The target is ferrous iron transport protein A, from bacteria.

Target sequence: MEGRVVLLNGDMVGVRLNDSSYSVFRMIDQLKQVPVEIGDSFIGSLSTTGPQLLLHCRTQQWVEVRIKLARSQIAAKTKRFIRSSTPRLAH

Starting nanobody, numbered sequentially along the chain: DVQLQASGGGSVQAGGSLRLSCVASQNLSAFFSMGWYRQVPGSQRERVALIYGDFIILAGSVEGRFTISRDNAKNSIYLQMNNLKPEDSAVYYCRAVSDGIYWGQGTQVTVSS

Co-folded model of the target and the binder:
């Protein structure tokens, strides 16, 4: 499954999925910084909440994340979710 | 509460070998991932090796020299480090991920030329 980055807030990333739904994840691996930009693509299990291992396509690096919101059909809910989340660094 | 105890560090000459061990306070089935990270003073920690389910990921700089493994019966993961180089000198940390992110105490590896 592929997701394209459409929203960023600190270590929180919002992606639009192939099925036109949305997911939100937090970067877990703060010790290996991956520069995420709007328009980047991630490949992996983007529709399941909890820890996931994703491929960052531009850099071809594996990144561990935690899916917080999975397959939301509503862009406004996704936007509110990511904007209301407090950015933080993973341990 | 998750506790991780790392051990096995030491000093070796370049080309030597060391084996790091990390013992968890609970069954490894409780974790989505476990791995080894290293840090040189003044730098960020970097991922060396990761076990995520059945996937193993090694940093490119250690591929062919390091092997990560686990022993579920002993609640442990291991890092076998062969053909050590001076640039491998660092403090090595064990990490596990479940409902949170957990780190063990560091163990120093020093490789002299």
């Amino acid at each position: 499954m592929e997701g394209r980055v459409v929203l960023l807030n600190g270590d929180m990333v919002g992606v639009r999925l192939n099925d036109s739904s949305y997911s939100v994840f937090r970067m877990i691996d703060q010790l290996k910084q991956v520069p995420v930009e709007i328009g980047d693509s991630f490949i992996g299990s983007l529709s399941t909440t909890g820890p996931q291992l994703l491929l960052h396509c531009r850099t071809q690096q594996w990144v561990e994340v935690r899916i917080k919101l999975a397959r939301s059909q509503i862009a406004a809910k996704t936007k509110r979710f990511i904007r209301s989340s407090t950015p933080r660094l993973a341990h | 509460d998750v506790q991780l105890q790392a051990s096995g560090g030491g000093s070796v000459q370049a080309g030597g070998s060391l084996r790091l061990s990390c013992v968890a306070s609970q069954n490894l089935s409780a974790f989505f991932s476990m791995g080894w990270y290293r840090q040189v003073p003044g730098s960020q920690r970097e991922r060396v090796a990761l076990i995520y389910g059945d996937f193993i990921i090694l940093a490119g700089s250690v591929e062919g020299r390091f092997t990560i493994s686990r022993d579920n019966a002993k609640n442990s993961i291991y890092l076998q480090m062969n053909n050590l180089k001076p640039e491998d000198s660092a403090v090595y940390y064990c990490r596990a991920v479940s409902d949170g992110i957990y780190w063990g105490q560091g163990t120093q590896v020093t490789v002299s030329s």

All structures and changes in binding described here were predicted by computation, and none was checked by measurement.

## Step 1: I57F and I101N

The nanobody's I57, in CDR2, packed against the target's L53 and W62, while I101, in CDR3, lay against the target's I28. With both replaced, the design scored far below the starting baseline. No reliable binding pose emerged, so neither replacement could be singled out.

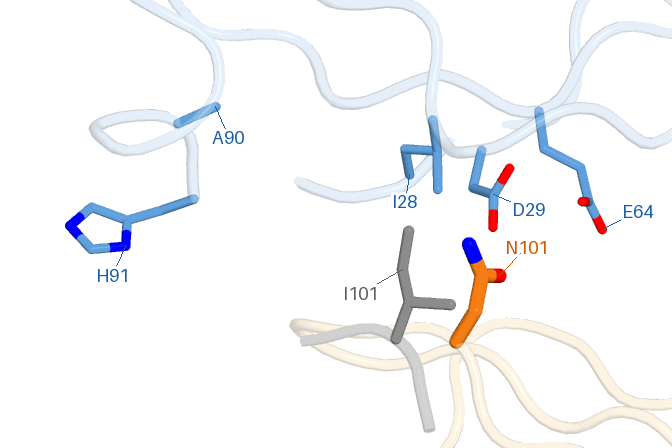
I101N near the target's I28, D29 and H91, with the old side chain gray, the new one orange and target residues blue. The close-ups each come from a single predicted structure, whose polar contacts are dashed; only those that persist from model to model count as bonds in the text.

## Step 2: S33F and G53R

In CDR1, S33 hydrogen-bonded to the target's E64; G53, in CDR2, had no steady contact. Predicted affinity increased, and the pair entered the baseline.

F33 packed against the target's I28, P51, Q52, L53 and E64, whereas R53 only grazed P51 and Q52. The binder's R47 switched its salt bridge from the target's D29 to E64, and its L50 gained contact with the target's L53 as I57 lost it. Covering a largely nonpolar patch with a ring plausibly helped, although the replacements were not separated.

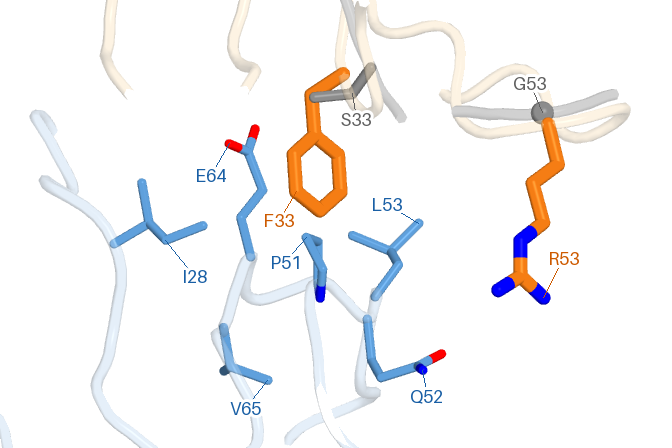
S33F and G53R with the target's I28, P51, Q52, L53 and E64.

## Step 3: Y52W and S98F

The binder's Y52, in CDR2, hydrogen-bonded to the target's Q52 and packed on Q52 and L53. In CDR3, S98 made a backbone hydrogen bond to the target's R66. The variant was inferior by the score.

W52 lost the hydrogen bond but added packing on P51, and F98 kept the backbone bond. Either larger side chain may have fitted poorly; the contacts did not settle it.

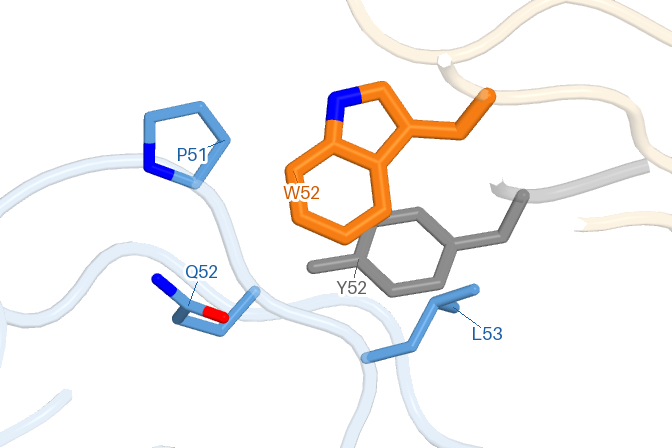
Y52W beside the target's P51, Q52 and L53.

## Step 4: R95E and D99S

Within CDR3, R95 formed a salt bridge with the target's E64, and D99 brushed the target's R66. By the model, this design was far less likely to bind. It had no dependable pose. Putting a negative charge near the acidic E64 and D29 was a plausible cause, though D99S may have contributed.

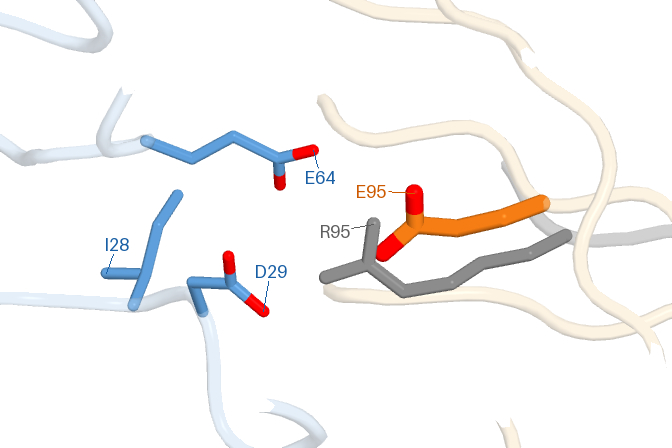
R95E near the target's I28, D29 and E64.

## Step 5: L50F

L50, in CDR2, rested on the target's L53. This single replacement was expected to reduce affinity sharply. F50 still touched L53, so the contacts alone gave no explanation. The space may suit a branched leucine better than a broad, rigid ring.

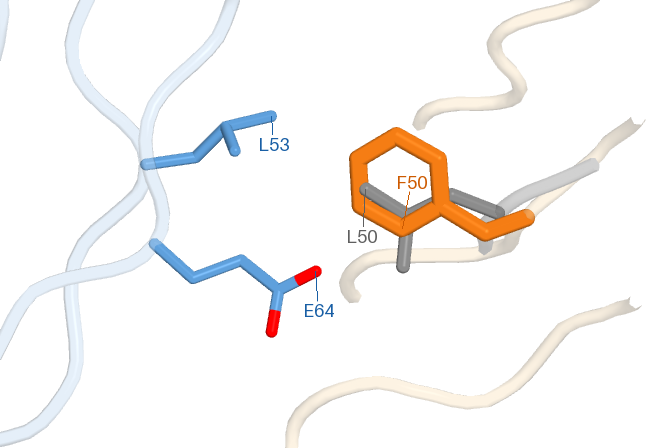
L50F beside the target's L53 and E64.

## Step 6: F32L and Y52E

F32, in CDR1, packed on the target's P51, and the binder's Y52 engaged the target's Q52 and L53. The pair scored far below the baseline, with no trustworthy pose. Both aromatic rings were removed together, and a charged glutamate was probably a poor partner for the target's L53.

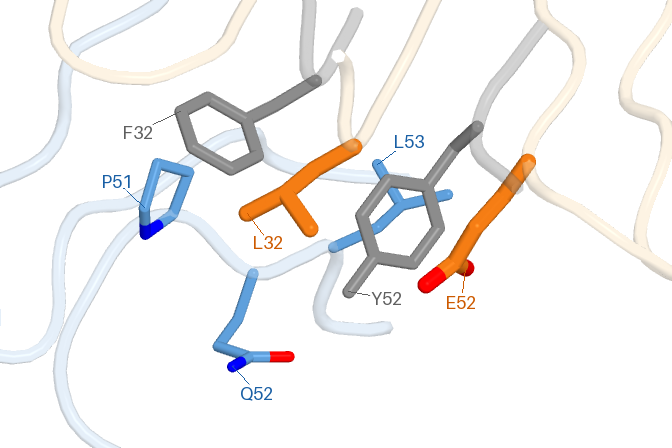
Y52E and F32L with the target's P51, Q52 and L53.

## Step 7: F32Q and G100D

F32 lay against the target's P51, while G100, in CDR3, made marginal contact with the target's R66. Predicted affinity was essentially unchanged, and the baseline stayed.

Q32 still packed on P51, now joined by the binder's Y52, and D100 found no steady partner. Position 32 apparently did not require a ring, unless the two replacements offset each other.

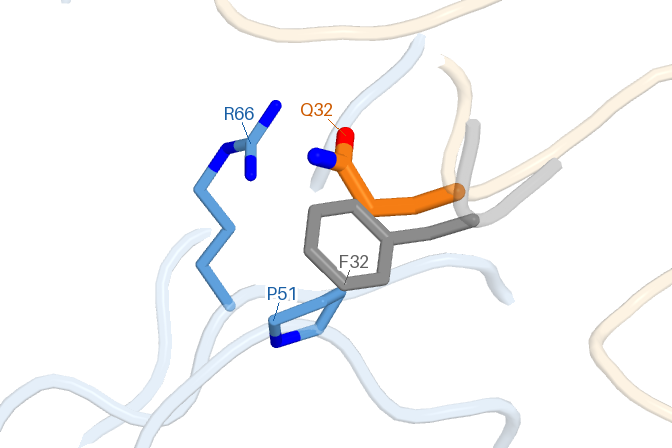
F32Q near the target's P51 and R66.

## Step 8: L50F and R53Y

The binder's L50 packed on the target's L53, and its R53 skimmed the target's P51 and Q52. The variant was far inferior by the score.

F50 kept its contact, Y53 had no lasting one, and the binder's F55 moved onto the target's L53 and W62. L50F had been costly alone, so it could account for this result too.

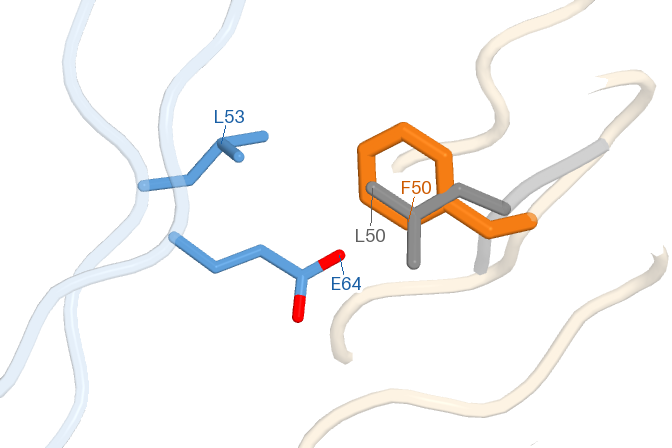
L50F with the target's L53 and E64.

## Step 9: F33S and I101E

F33 covered the target's patch around I28 and L53, and I101 touched the target's I28 and D29. Predicted affinity decreased steeply.

S33 regained its hydrogen bond to E64, but contacts gained in step 2 disappeared: the binder's R47, L50 and Y52 lost their salt bridge to E64, packing on L53 and hydrogen bond to Q52, respectively. E101 also sat near the like-charged D29. Lost packing and repulsion probably both mattered.

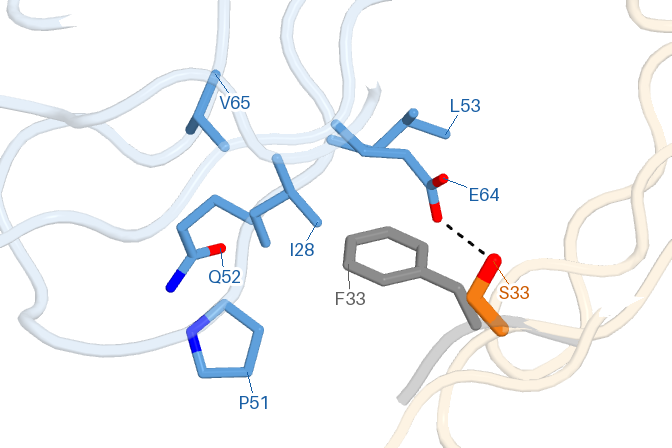
F33S among the target's I28, P51, Q52, L53 and E64.

## Step 10: F32W and F33H

These CDR1 neighbours both touched the target's P51, with F33 extending to I28, Q52, L53 and E64. The model rated the variant much less likely to bind and could not place it with confidence. Histidine, smaller and more polar than phenylalanine, may have suited that patch poorly, but its effect was not isolated.

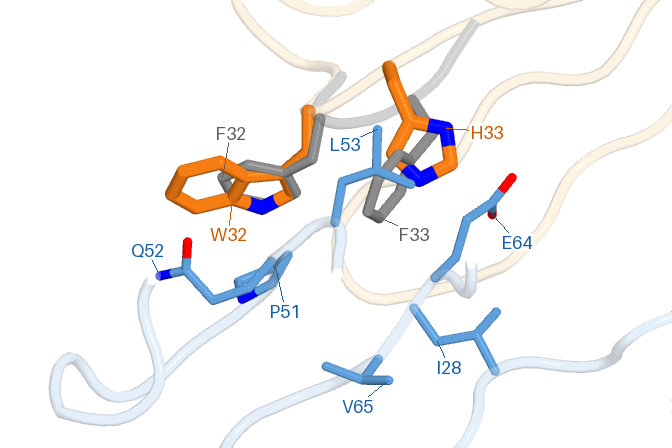
F33H and F32W laid onto the earlier design's pose, near the target's I28, P51, L53 and E64.

## Step 11: Y52F and R95Y

The binder's Y52 hydrogen-bonded to the target's Q52 and packed on L53, while R95 paired with the target's E64. The design scored below the baseline.

F52 packed on P51, Q52 and L53, and the binder's F55 reached the target's L53 and W62. Y95 packed against and hydrogen-bonded to E64, but a neutral tyrosine cannot form a salt bridge, which may explain the loss.

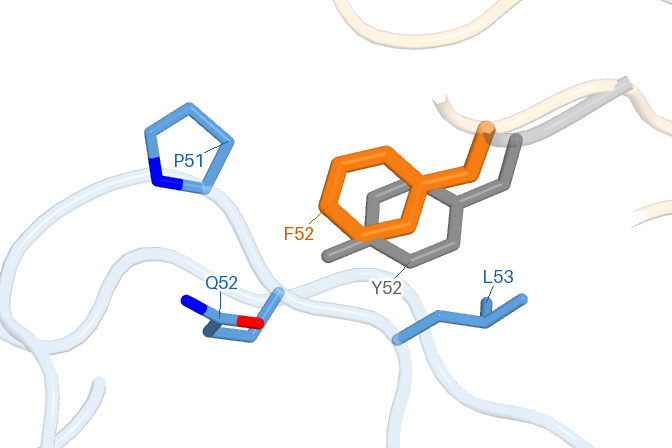
Y52F beside the target's P51, Q52 and L53.

## Step 12: F33L

F33 spanned the target's I28, P51, Q52, L53 and E64. Leucine here was expected to reduce affinity greatly, and no credible pose remained. Because this replacement came alone, it suggested that hydrophobicity was not enough: the patch seemed to need phenylalanine's size and flat face.

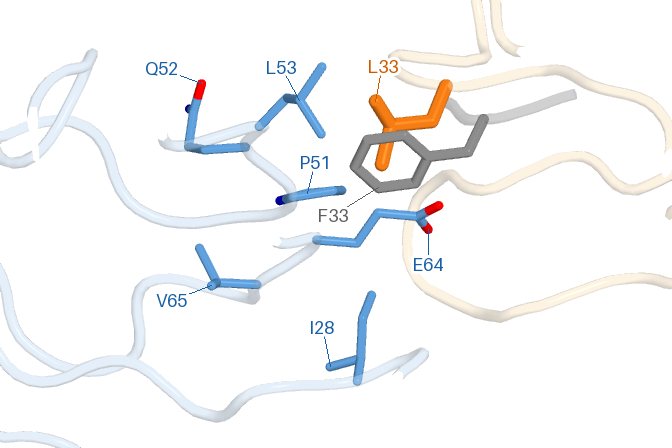
F33L among the target's I28, P51, Q52, L53 and E64.

## Step 13: F32L and R95Y

F32 sat on the target's P51, and R95 bridged to the target's E64. The combination was far inferior by the score and lacked a reliable pose. R95Y had kept a pose in step 11, whereas both designs carrying F32L lost theirs. That cast suspicion on L32, although it was never tested alone.

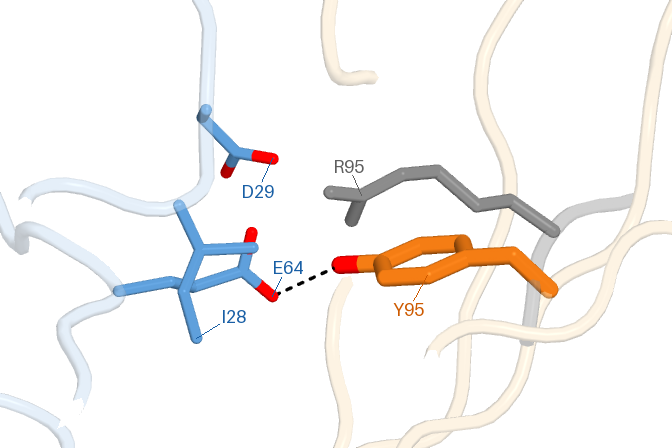
R95Y near the target's I28, D29 and E64.

## Step 14: R53H and V97D

The binder's R53 lightly touched the target's P51 and Q52, and V97, in CDR3, grazed the target's I28, E64 and R66. Predicted affinity decreased greatly, and the pose became uncertain. An aspartate between the nonpolar I28 and acidic E64 may have been unfavorable, though R53H could share responsibility.

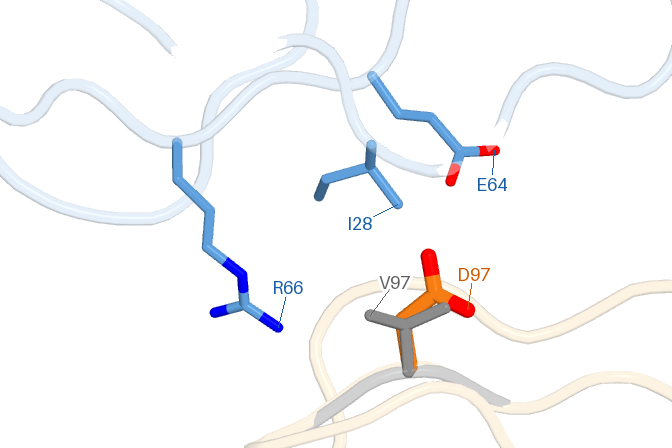
V97D laid onto the earlier design's pose, near the target's I28, E64 and R66.

## Step 15: Y52F

The hydroxyl-bearing Y52 of the binder packed on the target's Q52 and L53 and hydrogen-bonded to Q52. By the model, this variant was more likely to bind, and it became the baseline.

F52 gave up the hydrogen bond and extended its packing to P51. A compact nonpolar ring seemingly suited this strand better than a polar contact did. In hindsight, this pointed to R95Y as the liability in step 11.

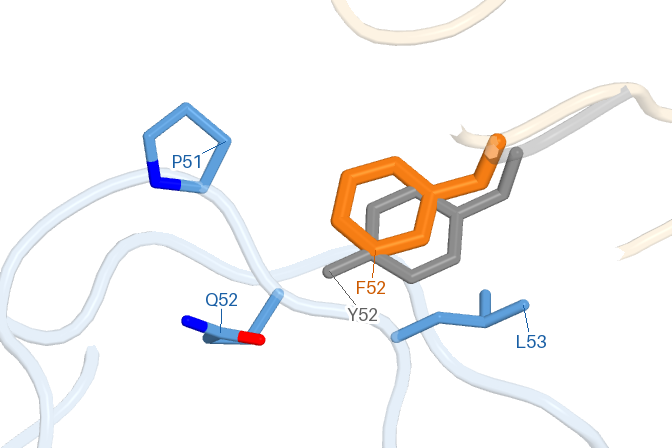
Y52F against the target's P51, Q52 and L53.

## Step 16: V97S

In the new baseline, V97 packed on the target's I28. The serine variant scored far below it.

S97 only brushed the target's E64, and the binder's I101 lost contact with the target's D29. A new salt bridge from the binder's D99 to the target's R66 did not compensate. Valine probably supplied nonpolar cover for I28 or helped shape CDR3.

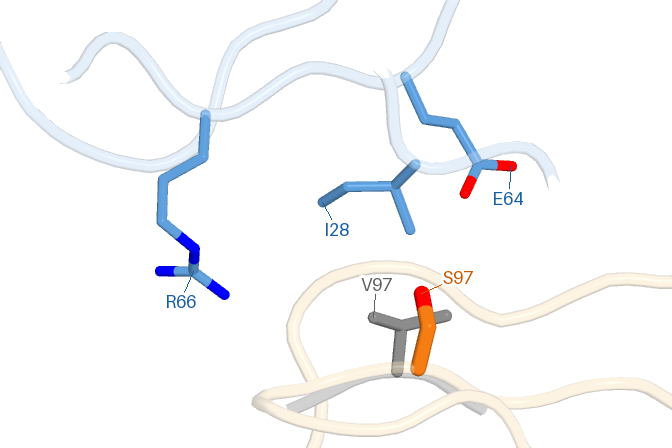
V97S near the target's I28, E64 and R66.

## Step 17: F32W and F55M

F32 packed on the target's P51, while F55, in CDR2, had no steady contact. The pair was expected to enhance affinity and was carried forward.

W32 reached both P51 and the target's R66, and M55 packed on the target's L53 and W62, although the binder's S98 lost its backbone bond to R66. A wider ring and a flexible nonpolar chain plausibly extended the interface, but neither could be credited alone. Tolerance of W32 here implicated F33H in step 10.

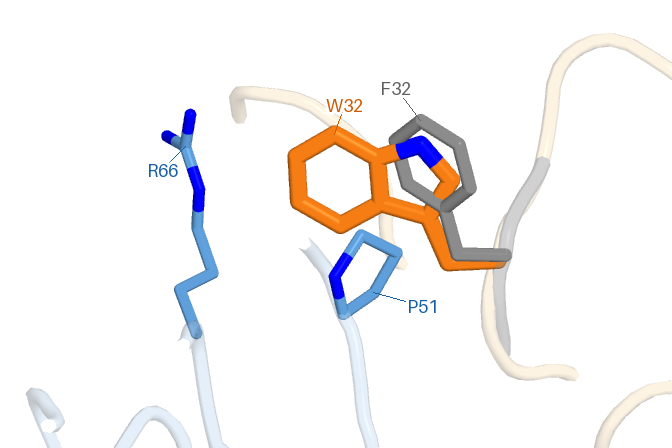
F32W beside the target's P51 and R66.

## What the target wants

The best design combined F32W, S33F, Y52F, G53R and F55M. It scored far above the start and had a confidently predicted interface.

Final sequence: DVQLQASGGGSVQAGGSLRLSCVASQNLSAFWFMGWYRQVPGSQRERVALIFRDMIILAGSVEGRFTISRDNAKNSIYLQMNNLKPEDSAVYYCRAVSDGIYWGQGTQVTVSS

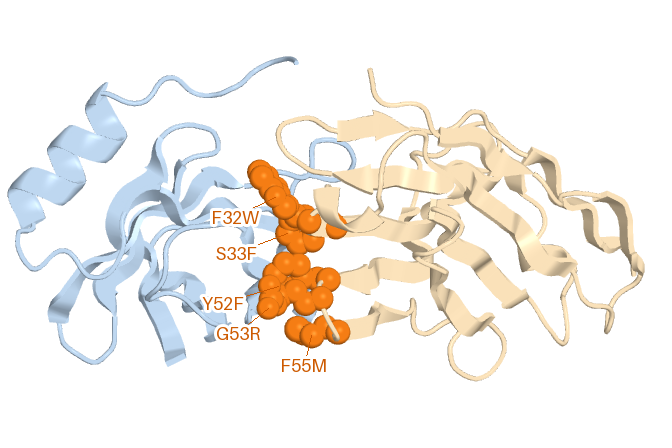
The final complex, with the target pale blue, the binder pale orange and side chains that differ from the start as orange spheres.

The predictions favored nonpolar cover over the target's I28, P51, L53 and W62. On the binder, that meant phenylalanine at 33 and 52, leucine at 50 and valine at 97, supported by W32, M55, I57 and I101. The framework residues Y37, R45 and W103 covered the target's L31, but were never varied.

They also favored complementary charges: the binder's R47 and R95 bridged to the target's D29 and E64, and its D99 to R66.

The clearest things to avoid, by the model, were leucine at 33, phenylalanine at 50 and serine at 97. Paired replacements also argued, less directly, against losing R95 or placing acidic side chains at 52, 95, 97 or 101.